Engineer: A glutamate sits on one strand of the site, near a patch of hydrophobic side chains. It belongs to our target, a KOW domain-containing protein from Gammaproteobacteria.

The target sequence is MEKEFYEGNRSKTMPFVINDTVEITFGPAEGKLAVVISIDPNELSMSYLVEQGDGSGDLVIEAKHLKLI

The starting antibody Fv is VH: QVQLVQSGAEVKKPGSSVKVSCKASGYSLTNFYINWVRQAPGQGLEWIGQINLGNGKTNYNAKFQGRVTITVDKSTTTAYMELSSLRSEDTAVYFCAGHRKSKVLAFLTYWGQGTTVTVSS VL: DIQMTQSPSSLSASVGDRVTITCKASQDIGKNLAWYQQKPGKAPKFLIYYASYLRWGVPDRFSGSGSGTDFTLTISSLQPEDFATYFCQQYKSLPYTFGQGTKLEIK

Computed backbone of the complex, before any changes:
């Protein structure tokens, strides 16, 4: 699971991988571009830590609210 | 957030070398690029080269190829730029600047404070 | 190498003026263009990325536009803190290259 993320091995259970450029599709950050930098450390669901390109900080976002660019 | 902290100012003689450090701190730096950019007094910005902190791969501006070596110490997440055969024209502020691997977001996001290098007899 | 031609090289303006700075790439760079602001004695700071996206906290009076080879930075109503040097930069391909800068001065 963590290995496939860091090795860039995309799958149905790992829809995003390290360094993916994404668009946020829901919430206050909707429309912003970001880079996927980690799997969610809290294990709540299929979620990722993303670094927002505008410098506003890092966010935990569910996979269903991310779109690969 | 990523922070970049550079080594202090240097005064050098022509023909010598200078080695400037750039320590990166922050989360998830495995595919993070440190770029070196210089600015001569009253002049614009010039890209020297870059290094990937995770794998140590480099790219150089052809203008500096043969005089510049960029390295990384992965244990301290510190990049180094060494410029040899210094001339007075190399007098500049040297910045490190960083970004993550991305097709869209690979602009220079994070900047060090700059290191002044003065080359004089 | 992709050359970036920025104009004007310097500009004198008054508080409240509308300012336009242009940047032309020698090759198609899509939207892989950033704008930086630099104040004396400081490192540059990104303002705009991907041609038109603003850094968080940058006032709405700043805007960027363009695609391909022709790009514009606009300040709609100049404020005292906006007097600085502005650079464009392409990040489509290596080597990264910058415009020569525009020094924006108080009139």
């Amino acid at each position: 699971m963590e290995k496939e993320f860091y090795e860039g091995n995309r799958s149905k259970t790992m829809p995003f991988v390290i360094n993916d450029t994404v668009e946020i599709t829901f919430g206050p950050a909707e429309g912003k571009l970001a880079v996927v930098i980690s799997i969610d450390p809290n294990e709540l669901s299929m979620s990722y830590l993303v670094e927002q390109g505008d410098g506003s900080g890092d966010l935990v976002i569910e996979a269903k609210h991310l779109k690969l660019i | 957030q990523v922070q970049l902290v550079q080594s202090g100012a240097e005064v050098k003689k022509p023909g010598s070398s200078v080695k400037v450090s750039c320590k990166a701190s922050g989360y998830s730096l495995t595919n993070f690029y440190i770029n070196w950019v210089r600015q001569a007094p009253g002049q614009g910005l010039e890209w020297i080269g870059q290094i990937n902190l995770g794998n140590g791969k480099t790219n150089y501006n052809a203008k500096f190829q043969g005089r510049v070596t960029i390295t990384v110490d992965k244990s301290t997440t510190t990049a180094y730029m060494e410029l040899s055969s210094l001339r007075s024209e190399d007098t500049a502020v040297y910045f490190c600047a960083g970004h993550r691997k991305s097709k869209v977001l690979a602009f220079l996001t994070y900047w060090g404070q700059g290191t002044t290098v003065t080359v004089s007899s | 190498d992709i050359q970036m031609t920025q104009s004007p090289s310097s500009l004198s303006a008054s508080v409240g003026d509308r300012v336009t700075i242009t940047c032309k790439a020698s090759q198609d760079i899509g939207k892989n263009l950033a704008w930086y602001q630099q104040k004396p004695g400081k490192a540059p700071k990104f303002l705009i990325y991907y041609a038109s996206y603003l850094r968080w906290g940058v006032p709405d009076r700043f805007s960027g536009s363009g695609s391909g080879t022709d790009f514009t930075l606009t300040i709609s109503s100049l404020q005292p803190e906006d007097f600085a040097t502005y650079f464009c930069q392409q990040y489509k391909s290596l080597p990264y290259t910058f415009g020569q800068g525009t020094k924006l001065e108080i009139k």

How do they meet?

Analyst: All structures and binding effects here are computed, and no binder has been made or tested. Numbering runs sequentially along each chain. That glutamate, target E51, forms a salt bridge with heavy-chain R100 and a hydrogen bond with heavy-chain Y110. CDR-H3 also covers target T21 and L33 to V35, CDR-H1 lies along I37 and S38, and the light chain meets L33 and the loop around D54.

Engineer: The first trial is heavy-chain S28R + S102N + L105N. S28 contacts target I37 and hydrogen-bonds to its backbone, S102 hydrogen-bonds to T21, and L105 rests on T21, L33, A34, V35 and G53. Do the predictions favour this change?

Analyst: They strongly disfavour it, and give no reliable pose. Putting a polar amide on a hydrophobic patch is a plausible cause, but the three mutations cannot be separated.

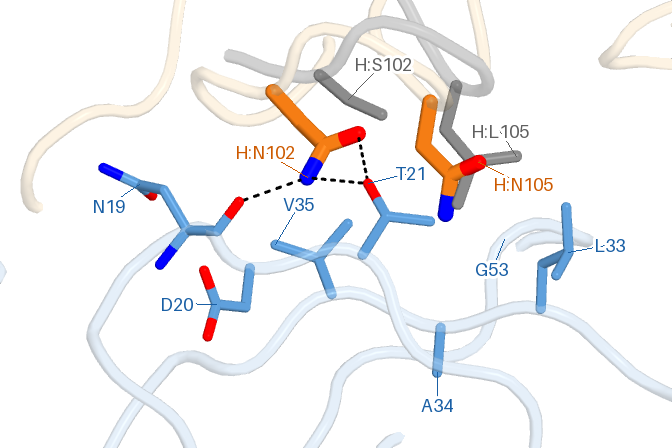
Heavy-chain L105N and S102N near target T21, L33, A34 and V35, with old side chains gray, new ones orange and target residues blue. In every panel, a dashed line is a polar contact in that particular model; the text goes by what most predictions agree on, which may be fewer bonds.

Engineer: Take heavy-chain T30V with light-chain Y49W + Y53F. T30 grazes target I18, Y53 lies against L33, and Y49 contacts G53 and D54, hydrogen-bonding to the D54 backbone. True or false: predicted binding stays about equal?

Analyst: False; the variant is predicted to bind far worse, with no dependable pose. Tryptophan may be unable to reproduce the hydrogen bond from Y49, though either other mutation could contribute.

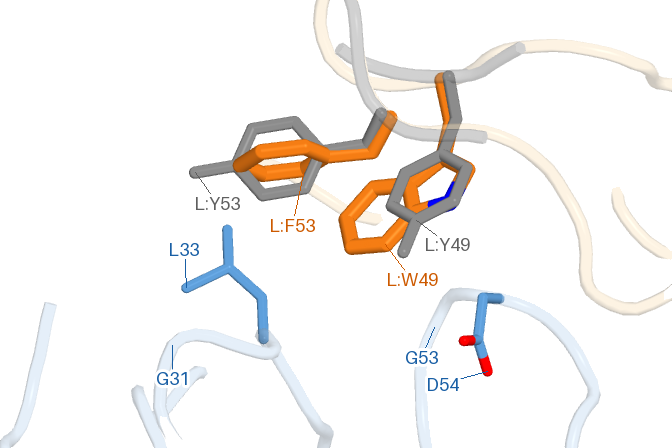
Light-chain Y49W and Y53F beside target L33, G53 and D54.

Engineer: What is expected of heavy-chain L105F with light-chain Y50G + R55K? L105 covers the hydrophobic patch, Y50 contacts target L33, and R55 just brushes D54.

Analyst: Probably much diminished binding. The placement is too uncertain to read contacts from. Glycine removes a ring from beside L33 while phenylalanine adds bulk nearby, and either might spoil the fit.

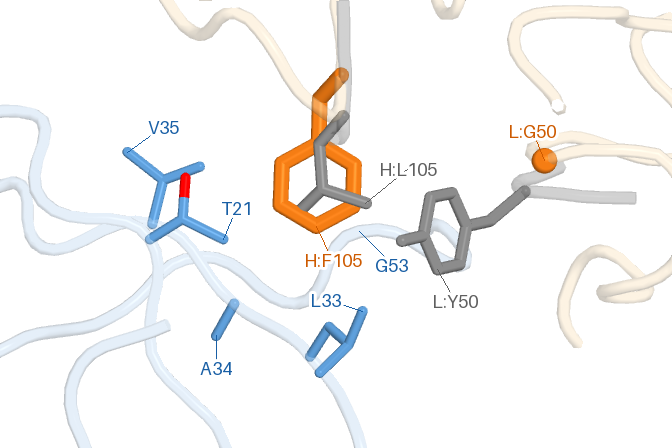
Heavy-chain L105F and light-chain Y50G near target L33, A34 and V35.

Engineer: Does heavy-chain K103R + V104L with light-chain N32L weaken the modelled interaction? K103 skims target T21, V104 rests against it, and N32 has no stable contact.

Analyst: No, it is predicted to tighten, and this becomes the best design so far. R103 hydrogen-bonds to the target's I69 backbone, L104 stays on T21, and light-chain L32 makes no lasting contact. Heavy-chain S102 gains V35, while Y27 loses I37 and L105 loses G53. Arginine's reach may help, but the credit belongs to the set.

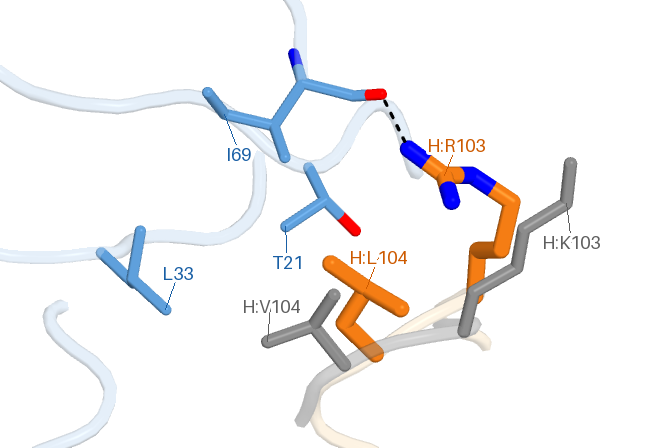
Heavy-chain V104L and K103R with target T21, L33 and I69.

Engineer: What verdict would you give heavy-chain L105Q alone? The leucine now contacts target T21, L33, A34 and V35.

Analyst: Very unfavourable; predicted binding drops sharply and no credible pose emerges. This isolates the position. Glutamine's amide probably pays to shed water without finding polar partners on that largely hydrophobic surface.

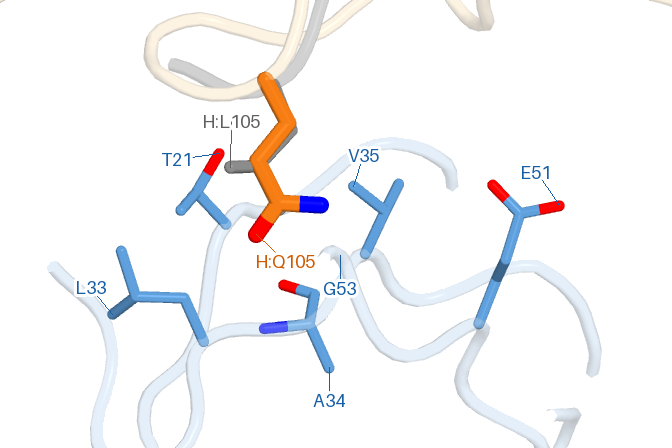
Heavy-chain L105Q among target T21, L33, A34 and V35.

Engineer: Comment on heavy-chain R103L with light-chain Y53I + R55Y. R103 bonds to the target's I69 backbone, Y53 contacts L33, and R55 grazes D54.

Analyst: The combination heavily disfavours binding in the prediction, and the pose is unresolved. A leucine side chain cannot donate a hydrogen bond to I69, which may matter, but the light-chain mutations share the suspicion.

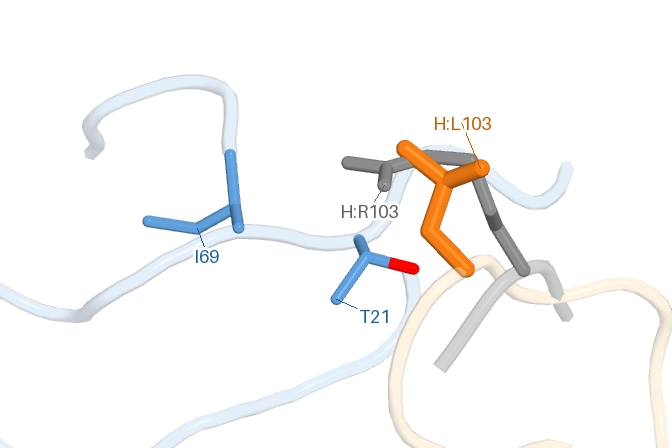
Heavy-chain R103L near target T21 and I69.

Engineer: In heavy-chain S28R + R100A + L104Y, the old residues contact target I37, the pair I37 and E51, and T21, respectively. Suppose I claim predicted binding matches the best design so far.

Analyst: False; computed binding is far worse, with no trustworthy pose. Alanine cannot form the E51 salt bridge, a likely cost, although larger residues at 28 and 104 could also crowd the interface.

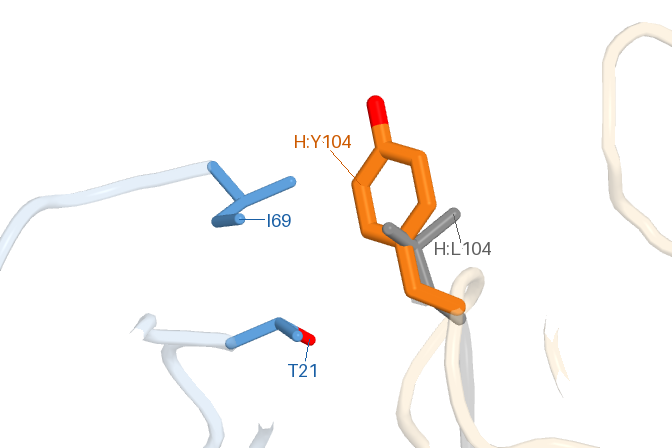
Heavy-chain L104Y near target T21 and I69.

Engineer: What outcome is expected from heavy-chain S102T? The serine hydrogen-bonds to target T21 and touches V35.

Analyst: Probably diminished binding. Threonine keeps both contacts and adds a hydrogen bond to the N19 backbone. However, heavy-chain S28 loses its hold on I37 and N31 leaves N19, even as Y27 regains I37. The extra methyl may shift the binder enough to cost more in CDR-H1 than it earns locally.

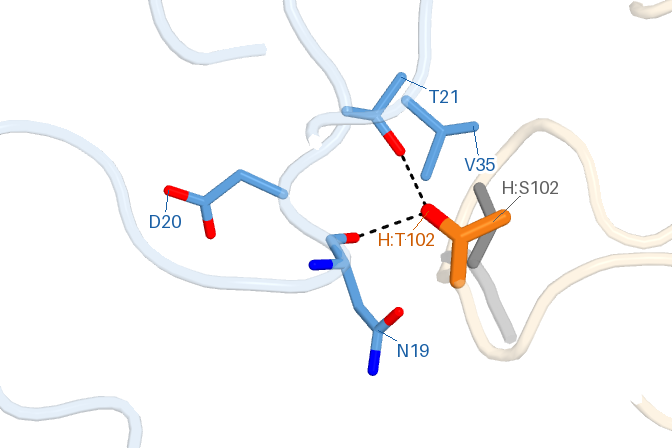
Heavy-chain S102T with target N19, T21 and V35.

Engineer: Heavy-chain L104 rests on target T21. Is L104P predicted to weaken the interaction?

Analyst: Yes, it is predicted to weaken. Proline still touches T21, but in the heavy chain K101 loses N19, S102 loses V35 and R103 loses its I69 bond. Gains by Y27 on I37, R100 on V35 and L105 on G53 apparently fall short. Proline's constrained backbone may reshape the loop.

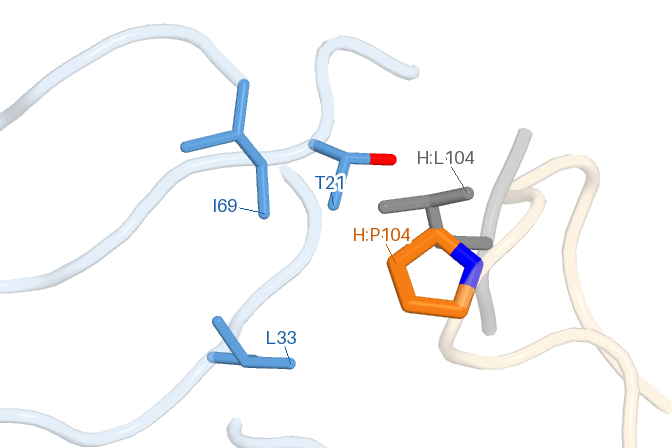
Heavy-chain L104P with target T21, L33 and I69.

Engineer: What is your verdict on heavy-chain N31H + L105F with light-chain Y53Q? N31 contacts target N19, L105 the hydrophobic patch, and Y53 the side chain of L33.

Analyst: Strongly unfavourable; predicted binding falls a long way, without a settled pose. Two neighbours of L33 change together, one growing and one losing its ring, so disturbed packing there is plausible but unproven.

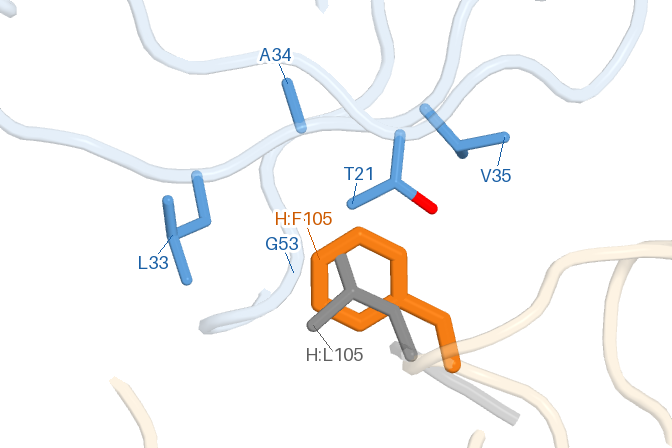
Heavy-chain L105F against target T21, L33, A34 and V35.

Engineer: Does the model favour heavy-chain A106S with light-chain S52T + R55Q? A106 and S52 have no steady contacts, and R55 only brushes target D54.

Analyst: It disfavours them; predicted binding is worse. The new residues are just as peripheral, and heavy-chain S28 stops packing against I37. Removing a positive charge near D54 might matter, but the contacts offer little explanation.

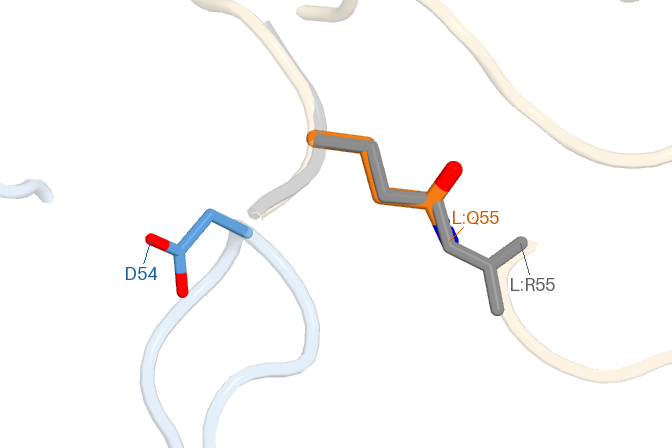
Light-chain R55Q beside target D54.

Engineer: Consider heavy-chain N55D with light-chain S52T + S93D, all at positions without stable target contact. True or false: predicted binding is about unchanged?

Analyst: False; the variant is predicted to bind better and becomes the best design so far. None of the new residues holds the target, so contacts do not explain the gain. S52T also appeared in the previous, poorer variant, and no mutation can be singled out.

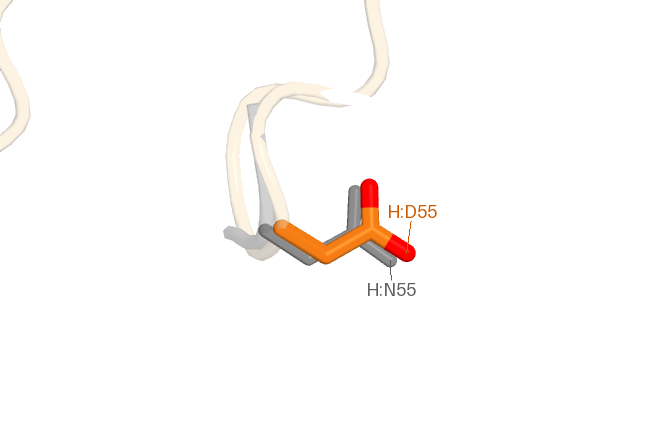
Heavy-chain N55D, with no target residue close enough to draw.

Engineer: Light-chain Y53 lies against target L33. What do you expect from Y53W?

Analyst: Probably greatly diminished binding. The tryptophan gives up L33 and merely grazes G31. Its larger ring apparently cannot sit where tyrosine does, so being aromatic is not enough.

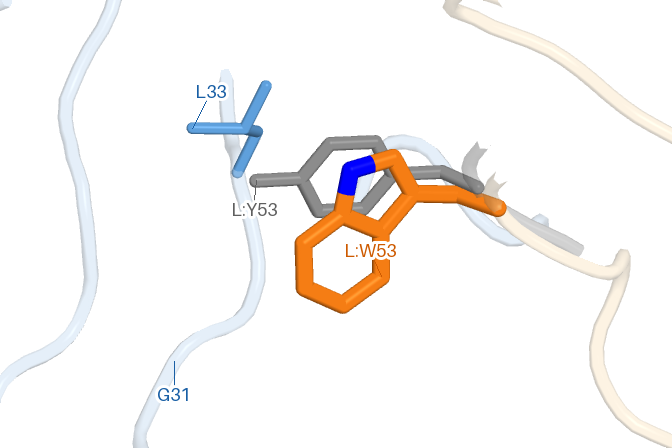
Light-chain Y53W with target G31 and L33.

Engineer: In the best design so far, heavy-chain L104 touches both target T21 and I69. Does L104N weaken the computed interaction?

Analyst: Yes, predicted binding weakens a great deal. Asparagine touches T21 and even hydrogen-bonds to it, but loses I69. Heavy-chain R103 also loses its I69 bond, and N31 leaves N19. A new polar contact seems a poor trade for a hydrophobic side chain spanning T21 and I69.

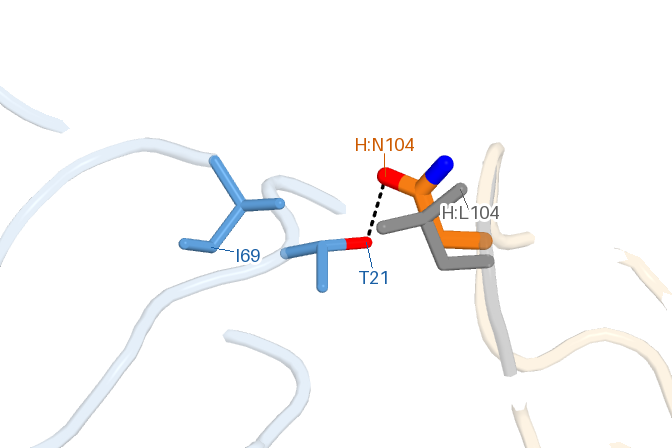
Heavy-chain L104N with target T21 and I69.

Engineer: What verdict does heavy-chain N52L get? That CDR-H2 asparagine has no steady target contact.

Analyst: Favourable; predicted binding goes up, making this the best design so far. The leucine also stays off the target, but heavy-chain R100 regains contact with V35. An indirect effect on neighbouring loops is possible, though the contacts do not establish it.

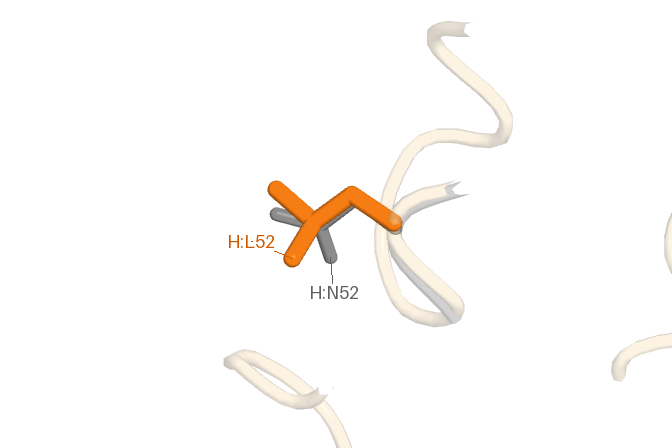
Heavy-chain N52L, with no target residue near enough to be shown.

Engineer: Comment on heavy-chain L104V + L105F with light-chain Y53F. L104 spans target T21 and I69, L105 covers T21 and L33 to V35, and Y53 contacts L33.

Analyst: They markedly disfavour predicted binding. V104 keeps only T21, F105 trades T21 for G53, and F53 stays on L33. Heavy-chain R103 loses its I69 bond, and Y27 lets go of S38. Each position stays nonpolar or aromatic, so shape may be the problem, though the blame cannot be divided.

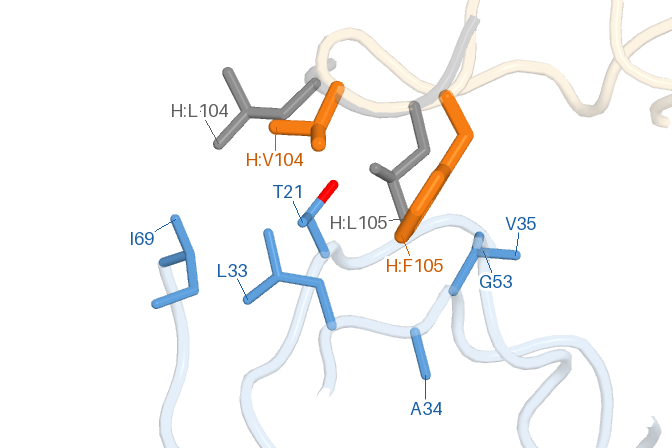
Heavy-chain L105F and L104V with target T21, L33, V35 and I69.

Engineer: Heavy-chain L104I swaps the leucine on target T21 and I69 for its isomer. True or false: the two are predicted to bind about equally?

Analyst: False; predicted binding is worse. Isoleucine keeps T21 but misses I69, and heavy-chain S102 loses V35 while L105 picks up G53. Branching nearer the backbone, as valine does too, probably limits the reach toward I69.

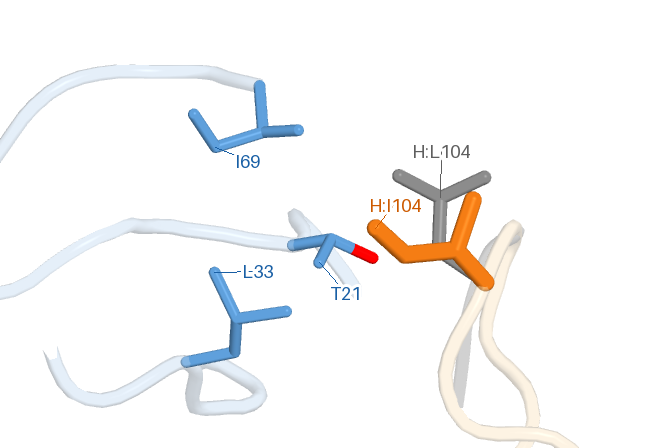
Heavy-chain L104I with target T21, L33 and I69.

Engineer: Which design is best overall?

Analyst: The one carrying heavy-chain N52L + N55D + K103R + V104L and light-chain N32L + S52T + S93D. It is predicted to bind far better than the start, with a confidently modelled interface.

Its sequence is VH: QVQLVQSGAEVKKPGSSVKVSCKASGYSLTNFYINWVRQAPGQGLEWIGQILLGDGKTNYNAKFQGRVTITVDKSTTTAYMELSSLRSEDTAVYFCAGHRKSRLLAFLTYWGQGTTVTVSS VL: DIQMTQSPSSLSASVGDRVTITCKASQDIGKLLAWYQQKPGKAPKFLIYYATYLRWGVPDRFSGSGSGTDFTLTISSLQPEDFATYFCQQYKDLPYTFGQGTKLEIK

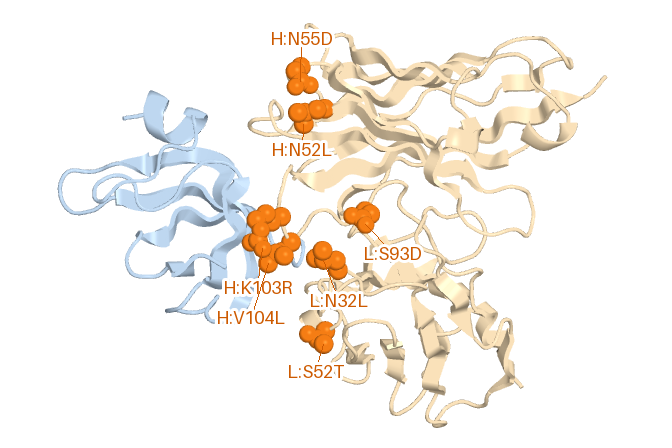
The final complex, with the target pale blue, the binder pale orange and side chains that differ from the start as orange spheres.

Engineer: What does this target want from a binder?

Analyst: The predictions favour a closely fitted CDR-H3. In the heavy chain, that means leucine at 105 on the L33 to V35 patch, leucine at 104 spanning T21 and I69, and a small serine at 102 bonding to T21. Arginine at 103 reaches the I69 backbone, while R100 and Y110 pair with E51, though no trial isolates those three. Y27 holds the I37 and S38 edge.

In the light chain, the favoured design keeps Y50 and Y53 against target L33, with F46, Y49 and W56 around D54. Positions away from the target can also improve predicted binding, as heavy-chain L52 does, for reasons that remain unclear.

The predictions argue against polar amides at heavy-chain 104 or 105, proline or isoleucine at 104, threonine at 102, and tryptophan at light-chain 53. Phenylalanine at heavy-chain 105 fares badly each time, though always alongside other mutations. An added hydrogen bond is not favoured when neighbouring contacts are lost with it.